User: The target is a histidine triad nucleotide-binding protein from Nakamurella antarctica.
Target sequence: MSVEEREFCVFCAIAAGDLPADIVSRSDDVLAFRDLAPKAPTHILLIPTEHYANAAELACARPATAAQLISMAASIAAEEGVGDGYRLIFNTGEKGGQTVFHAHLHLLAGRGMPGF
Starting binder: SREEAEEIVRRVYRELKYVAKRVAEEEGYRSIEYIPDIVVPAIDEGYYYIVFMVIARDRNGEERRIPVIIKVRADDPPEDIGEIIYKYIKENQ

The predicted pose of the binder on its target:
Amino acid sequence: MSVEEREFCVFCAIAAGDLPADIVSRSDDVLAFRDLAPKAPTHILLIPTEHYANAAELACARPATAAQLISMAASIAAEEGVGDGYRLIFNTGEKGGQTVFHAHLHLLAGRGMPGF
Amino acid sequence: SREEAEEIVRRVYRELKYVAKRVAEEEGYRSIEYIPDIVVPAIDEGYYYIVFMVIARDRNGEERRIPVIIKVRADDPPEDIGEIIYKYIKENQ
Repeated sequence: MSVEEREFCVFCAIAAGDLPADIVSRSDDVLAFRDLAPKAPTHILLIPTEHYANAAELACARPATAAQLISMAASIAAEEGVGDGYRLIFNTGEKGGQTVFHAHLHLLAGRGMPGF
Repeated sequence: SREEAEEIVRRVYRELKYVAKRVAEEEGYRSIEYIPDIVVPAIDEGYYYIVFMVIARDRNGEERRIPVIIKVRADDPPEDIGEIIYKYIKENQ
């Protein structure tokens, strides 16, 4: 192991195909899959296949991939019949509610969502 | 299955309730709360990764946020689930 803190990332494992996931959509650079404990009728996670700690680092290093997270989320929302209203959320850092330190976008929809 | 994942999640948060009391007493925290997050299946049948945030507040009002990622089996005994959670919190606070 090259560094002790680089042991296991659940999202890297999903991207590599080492964990089963309910895959919704996939490209070379982005993967979308369903959360098994959804917070809304539609709750899908979108991740870069490469590991970046958060959305800001992803956007700095791979701006096209960061944009693809959003465009794929919009396409999925249309396919899910929720194109008329959904929320896209990146949590950054523990104080921002981030729990897995691999950049991920929450797509939430399927009922009225409260404003920010 | 989603139904199985929901049941394991309920059991995990039930055990977390007891673990939180234990940790709060041992460490002197004023309160421990949690925010459920992500659940995904593991490669081993009947196993799941369950992700949540633990929020511990000390007596000065300072907040410790501890992301917790555990792997549990659908039929793990409650005490084993509790010990997994307890060790994770103690090692990452």
The structures and the binding effects discussed here are all computed, by scoring interfaces that a model generated, and none has been measured. The first mutant combines D37E and M53Y with Y48H, all on the binder's strands. What do the old residues touch, and what happens?

Reply: In the starting design, D37 hydrogen-bonds to the target's K39 through its backbone, and also bonds to and packs against T99. Y48 rests on the target's L36, and M53 on E94, G97 and T99. The triple mutant is predicted to be very harmful, so the start remains the running best. The model finds no trustworthy placement for it, so there are no new contacts to read. E37 keeps the negative charge but is longer, which may fit poorly; the three mutations can't be separated.

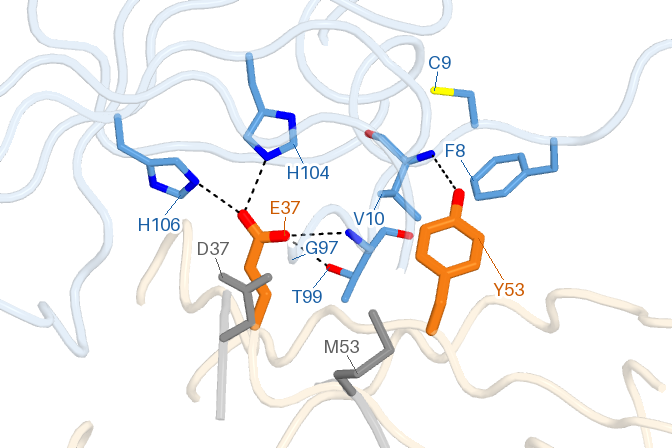
D37E and M53Y beside target residues F8, C9, V10, G97, T99, H104 and H106; old side chains are gray, new ones orange and the target's blue. These views use one predicted model apiece and draw its polar contacts as dashes; only those that persist from model to model count as bonds in the text.

User: Next, on the same start: P36S at the edge of strand 1, I43L in the loop after it, and F52W on strand 2.

Reply: I43 is the main contact of the three, sitting against the target's P20. P36 only grazes the target's K39, and F52 only grazes T99. Together the mutations are expected to hurt badly, and the start is kept. The interface is again not modelled with confidence. I43L is a mild swap between greasy side chains, so the contacts don't show which change does the damage.

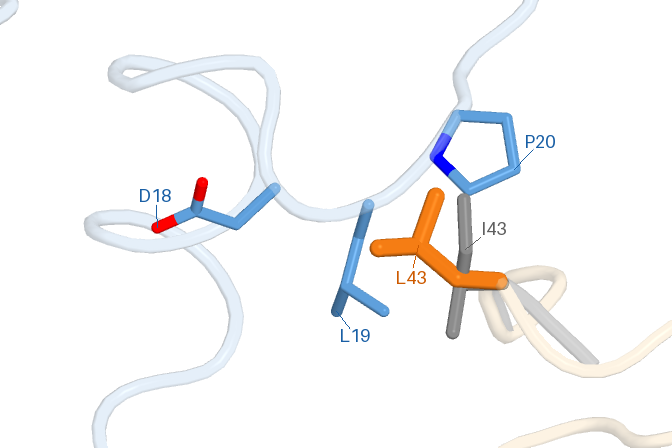
I43L beside target residues D18, L19 and P20.

User: What about V39M, P41I and Y47E, the first two on strand 1 and the last on strand 2?

Reply: V39 pairs by backbone hydrogen bonds with the target's D35 and L36, and its side chain lies on L36 and A37. P41 covers P20 and L36, while Y47 has no lasting target contact. This mutant is computed to be highly unfavorable and is dropped. No reliable pose emerges. Longer M39 may be hard to fit where compact V39 sat, but the other two changes could share the blame.

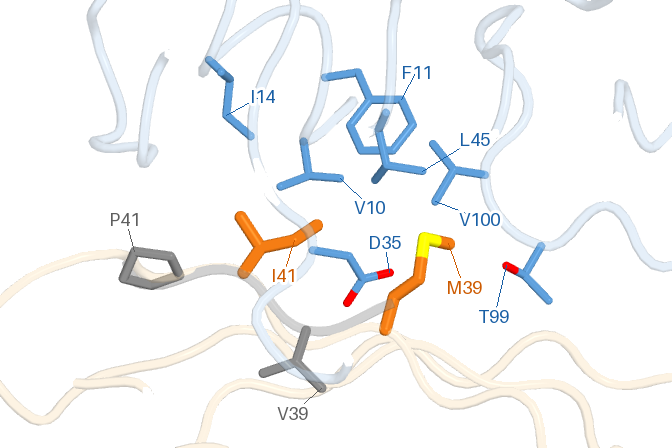
V39M and P41I beside target residues V10, F11, I14, D35, L45, T99 and V100.

User: Take D37N alone, then. It's a change of one side chain on strand 1, near the target's K39 and T99.

Reply: D37's backbone bonds to K39, and the residue also hydrogen-bonds to T99 and packs there. By itself, D37N is predicted to be severely harmful, leaving the start in place. The model no longer settles on a believable interface. N is close to D in size but has no negative charge, so the charge itself probably matters here, close to a positively charged lysine.

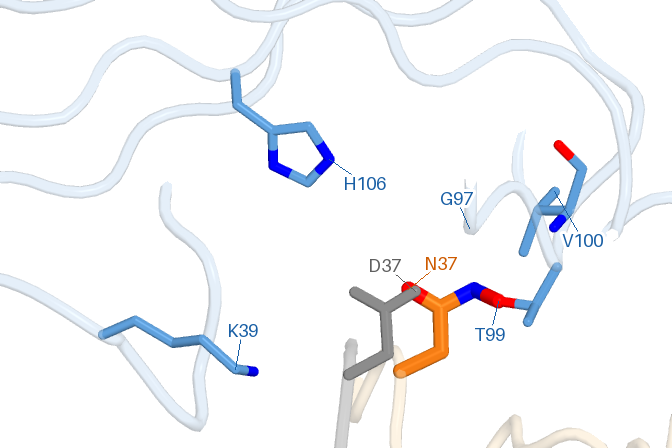
D37N beside target residues K39, G97, T99, V100 and H106.

User: And A5F, on the binder's first helix?

Reply: A5 is a small residue lying against the target's L36. The mutation is expected to hurt a great deal, and the running best doesn't change. There is no dependable pose to inspect. F is greasy, as L36 is, but far larger than A, so crowding is the likely problem.

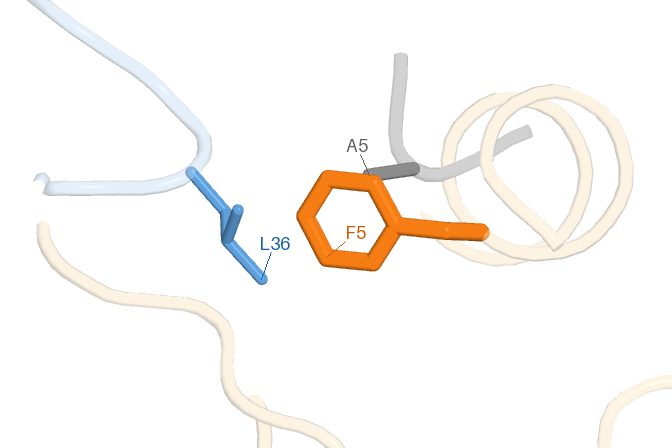
A5F beside target residue L36.

User: The next mutant joins A5L with P41V on strand 1 and R65K on strand 3.

Reply: A5 touches the target's L36, and P41 touches P20 and L36. R65 packs on E94, and its side chain hydrogen-bonds to that residue's backbone. The combination is computed to be strongly unfavorable and isn't carried forward. Its predicted placement can't be trusted. R65K keeps a positive charge, so charge loss at 65 is not the explanation; the larger residue at 5 is one suspect among three.

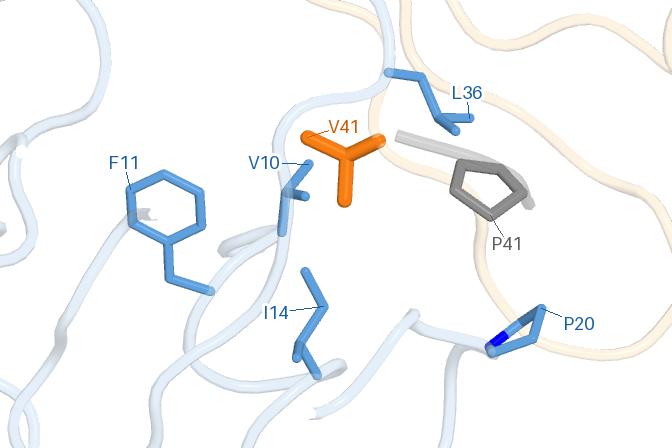
A5L, P41V and R65K mutant laid onto the earlier design's pose, showing P41V beside target residues V10, F11, I14, P20 and L36.

User: Now Y48Q, a single mutation on strand 2.

Reply: Y48 lays its ring against the target's L36. Replacing it with Q is predicted to be very damaging, and the start still stands. No convincing interface is modelled. Q is polar and has no ring, which likely makes it a poor partner for a greasy leucine.

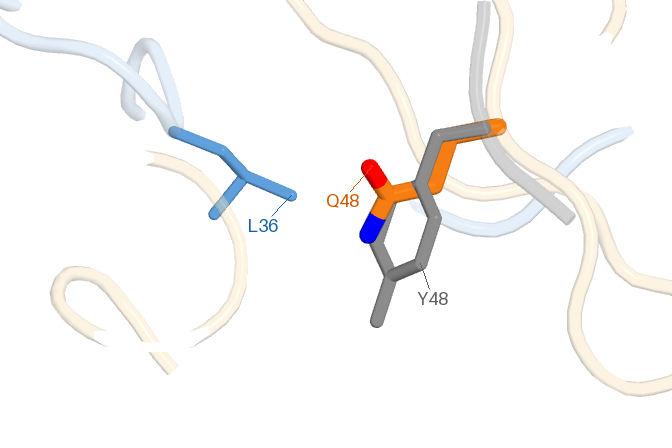
Y48Q beside target residue L36.

User: What do R2M on helix 1, P41N on strand 1 and R65F on strand 3 do together?

Reply: R2 makes only fleeting contact with the target's L36 and P38. P41 packs on P20 and L36, and R65 holds E94 as described before. The triple mutant is expected to be much worse than the running best, so it goes no further. The modelled pose is not credible. Polar N41 seems ill suited to greasy P20 and L36, though R2M and R65F may contribute.

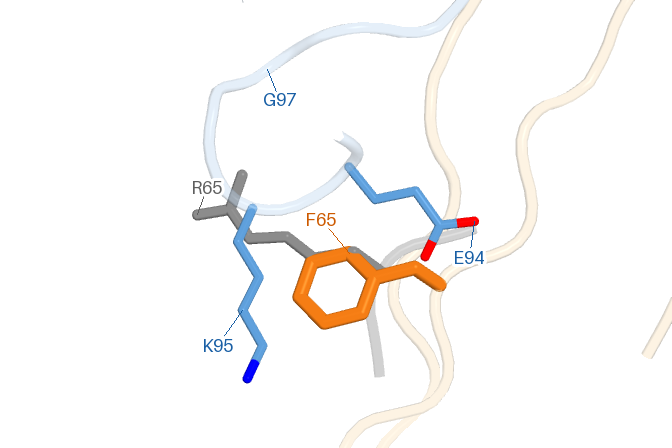
R65F beside target residues E94, K95 and G97.

User: Try A42M and I43Y, neighbors in the loop, along with R65E.

Reply: A42 brushes the target's L19 and P20, I43 packs on P20, and R65 contacts E94. The set is computed to be deeply unfavorable, and the start is retained. Again the model commits to no interface. E65 would put a negative charge next to the target's negative E94, a plausible source of repulsion, but the two bulkier loop residues may also be at fault.

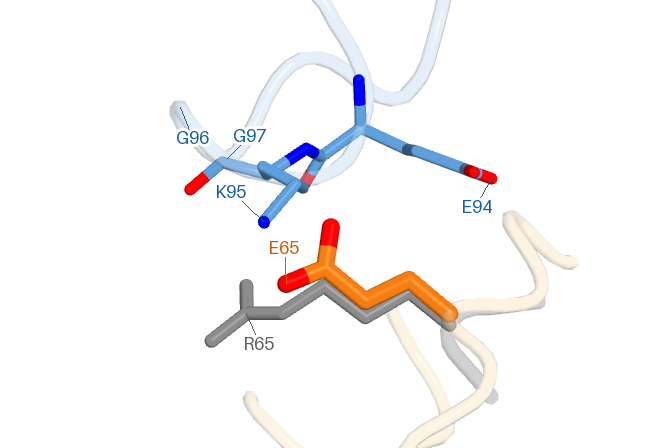
A42M, I43Y and R65E mutant laid onto the earlier design's pose, showing R65E beside target residues E94, K95, G96 and G97.

User: V39M came up earlier in a group. How does it do alone?

Reply: The residue it replaces, V39, has backbone bonds to the target's D35 and L36 and side-chain contact with L36 and A37. Alone, V39M is predicted to be very harmful too, so V39 stays. The pose is lost here as well. Both side chains are greasy, which points to M's greater length rather than its polarity.

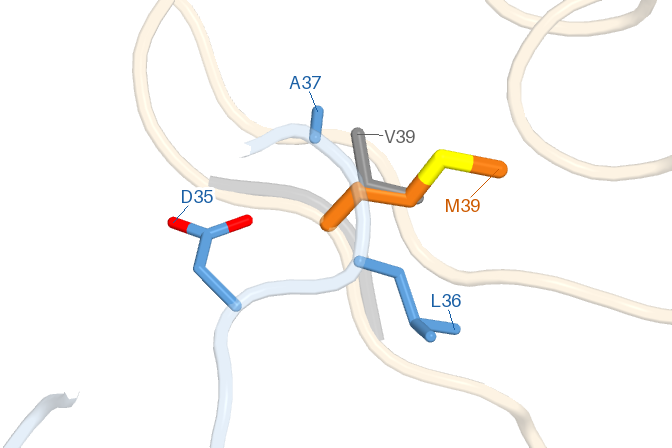
V39M beside target residues D35, L36 and A37.

User: The next mutant has I43H in the loop, M53L on strand 2 and R65H on strand 3.

Reply: I43 sits on the target's P20, M53 on E94, G97 and T99, and R65 on E94. The outcome is expected to be far poorer binding, and the mutant is set aside. This time there is an interface to read. H65 keeps the bond to E94's backbone and adds contact with K95, but L53 touches only T99, and H43 merely skims D18, L19 and P20. Elsewhere, D37 loses its backbone bond to K39 and V40 its contact with F33. The weaker contacts at 43 and 53 fit the decline, without showing which counts more.

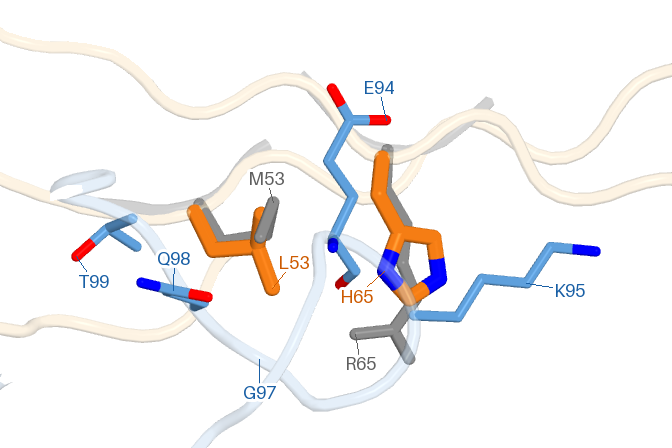
M53L and R65H beside target residues E94, K95, G97, Q98 and T99.

User: Then V51I, one mutation on strand 2.

Reply: V51 packs on the target's T99 and V100. The change is computed to be favorable, by a clear margin, so V51I joins the running best. I51 touches the same two residues, while I38 gives up its contact with F11. I is slightly larger and just as greasy, so it may cover V100 a little better.

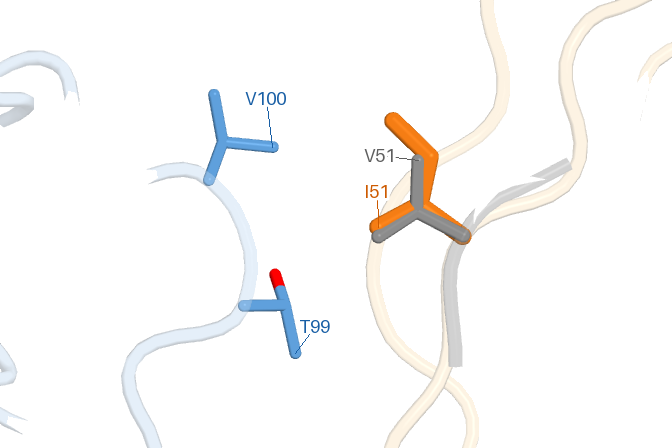
V51I beside target residues T99 and V100.

User: With I51 in place, what does A42Q do in the loop?

Reply: A42 only lightly meets the target's L19 and P20. Even so, A42Q is predicted to be strongly harmful, and A42 is kept. No firm pose comes out of the model. Q is bigger and polar, which probably suits a spot beside L19 and P20 badly.

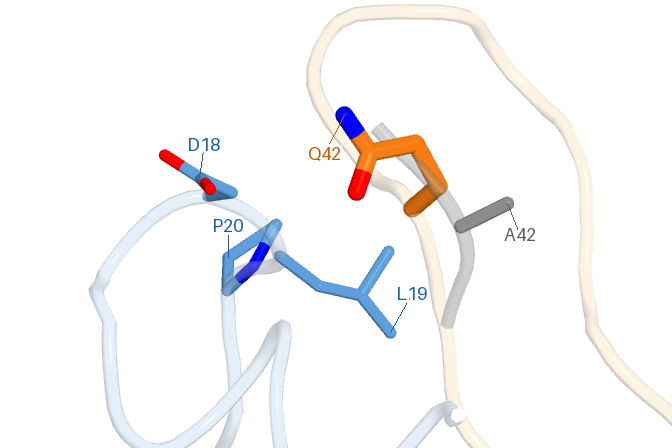
A42Q beside target residues D18, L19 and P20.

User: Next come P41V, F52L and R65Y, on three different strands of the running best.

Reply: P41 covers the target's P20 and L36, F52 just reaches T99, and R65 now packs on E94 and K95. The trio is expected to hurt severely, and none of it is adopted. The predicted interface falls below what can be trusted. The contacts don't reveal which mutation is responsible.

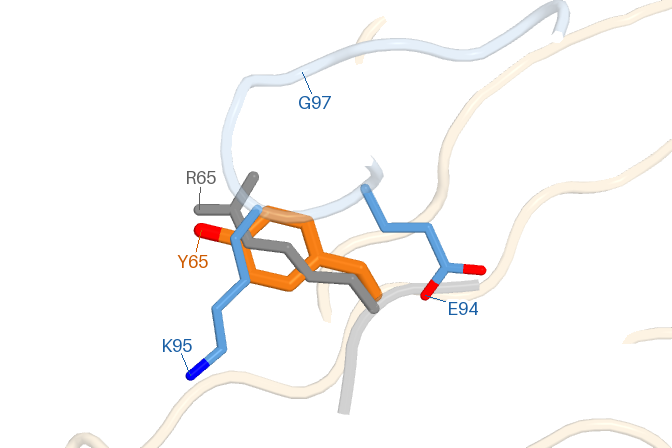
R65Y beside target residues E94, K95 and G97.

User: And Y48K, alone on strand 2?

Reply: Y48 still leans on the target's L36. Y48K is computed to be extremely unfavorable, so the tyrosine remains. The model gives no usable pose. K swaps a ring for a charged chain, a likely mismatch with greasy L36.

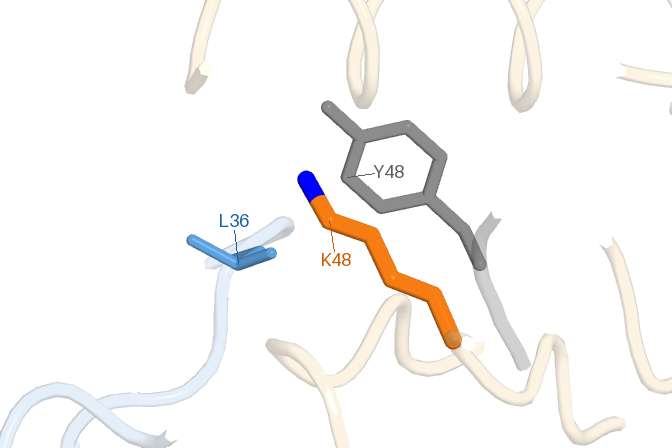
Y48K mutant laid onto the earlier design's pose, beside target residue L36.

User: R65Y returns, now with R14E on helix 1 and I50V on strand 2.

Reply: R65 packs on the target's E94 and K95; R14 and I50 have no steady target contact. This mutant is predicted to be helpful, again clearly, and all three mutations are carried forward. Y65 meets the same E94 and K95, while E14 and V50 still touch nothing lasting. The aromatic ring may suit that spot, but the gain belongs to the set, since no mutant separates the three.

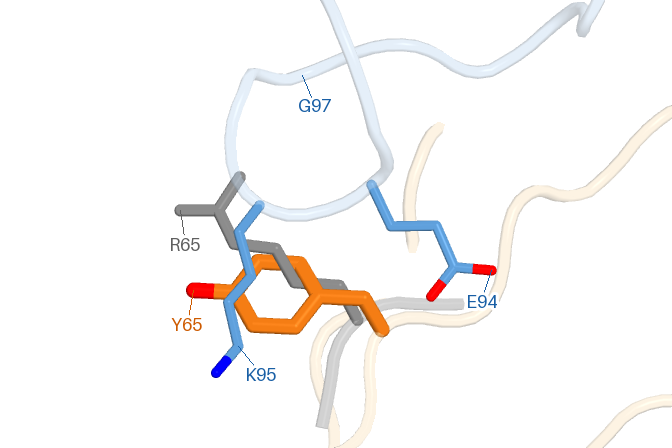
R65Y beside target residues E94, K95 and G97.

User: On that new running best, what about P67V on strand 3?

Reply: P67 packs on the target's E94, T99 and F101. The mutation is expected to be heavily damaging, and P67 stays. V67 keeps T99 and F101 but loses E94. Nearby, I38 trades H106 for F11, and V40 drops F33. Those losses offer a likely reason, though they look modest for so large a drop.

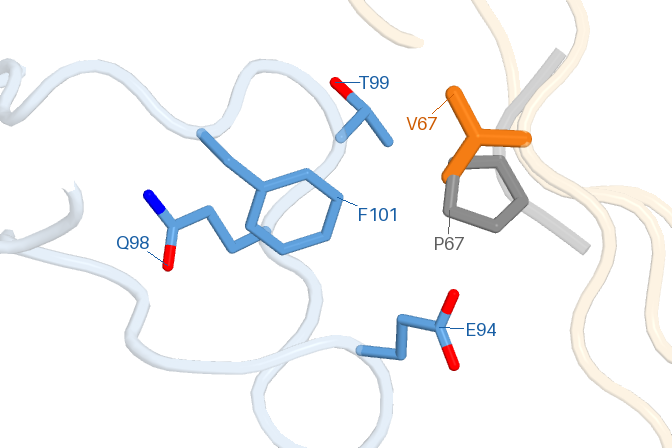
P67V beside target residues E94, Q98, T99 and F101.

User: And D37W with I38V, both on strand 1, plus M53I on strand 2?

Reply: D37 bonds to the target's K39 and T99, I38 packs on D35, L45 and H106, and M53 on E94, G97 and T99. The mutant is computed to be drastically unfavorable and is rejected. No sound pose is modelled. W37 has neither D's charge nor its small size, a probable handicap, but the other two changes may add to it.

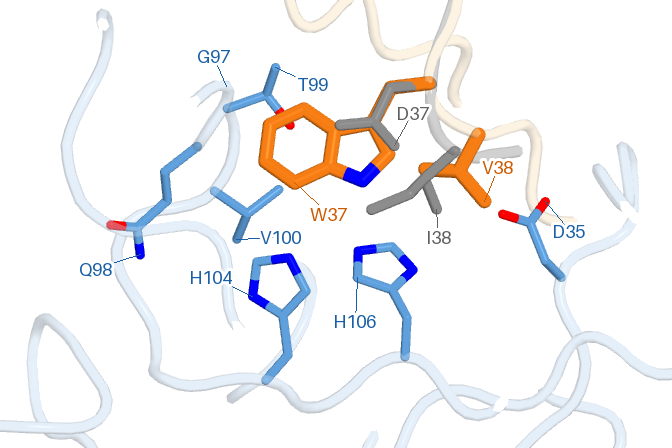
D37W, I38V and M53I mutant laid onto the earlier design's pose, showing D37W and I38V beside target residues D35, G97, Q98, T99, V100, H104 and H106.

User: Which design ends up best overall?

Reply: The one carrying V51I, R14E, I50V and R65Y. It is predicted to bind far better than the start, through a confidently modelled interface.
Final binder: SREEAEEIVRRVYEELKYVAKRVAEEEGYRSIEYIPDIVVPAIDEGYYYVIFMVIARDRNGEERYIPVIIKVRADDPPEDIGEIIYKYIKENQ

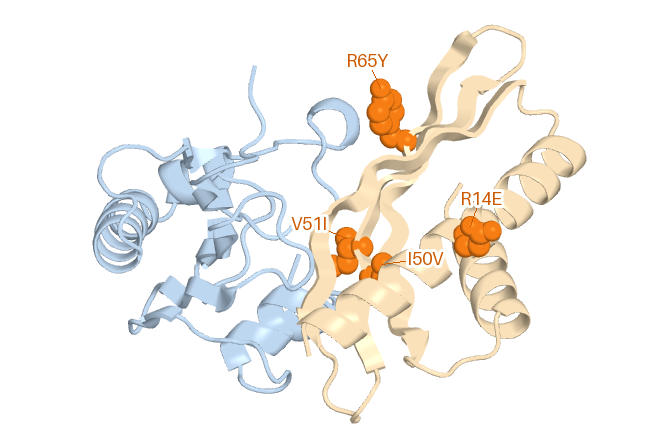
The whole final complex, with the target in pale blue, the binder in pale orange, and the side chains that differ from the start as orange spheres.

User: So what does this target want from a binder?

Reply: The predictions favor a strand that pairs with the target's D35 to K39 stretch. There, V39 should stay compact and greasy, since M fails even alone. D37 should keep its negative charge and short length: N fails alone, while E and W fail only in groups.

Around the target's L36, they favor a small A5 and an aromatic Y48. F at 5 fails alone, as do Q and K at 48. P41 also looks worth keeping, though its replacements were never isolated. Near L19 and P20, a small A42 is favored over Q, and I43 has no successful substitute, again only in groups.

Toward T99 and V100, a greasy I51 is the one gain pinned to a single mutation. P67 is preferred over V, and M53 is best left alone, with less certainty. At 65, beside E94 and K95, Y is part of one helpful set and one harmful set, so it is promising but unproven. What to avoid, on these predictions, is extra bulk at 5 and 39, polar side chains against L36, and loss of charge at 37.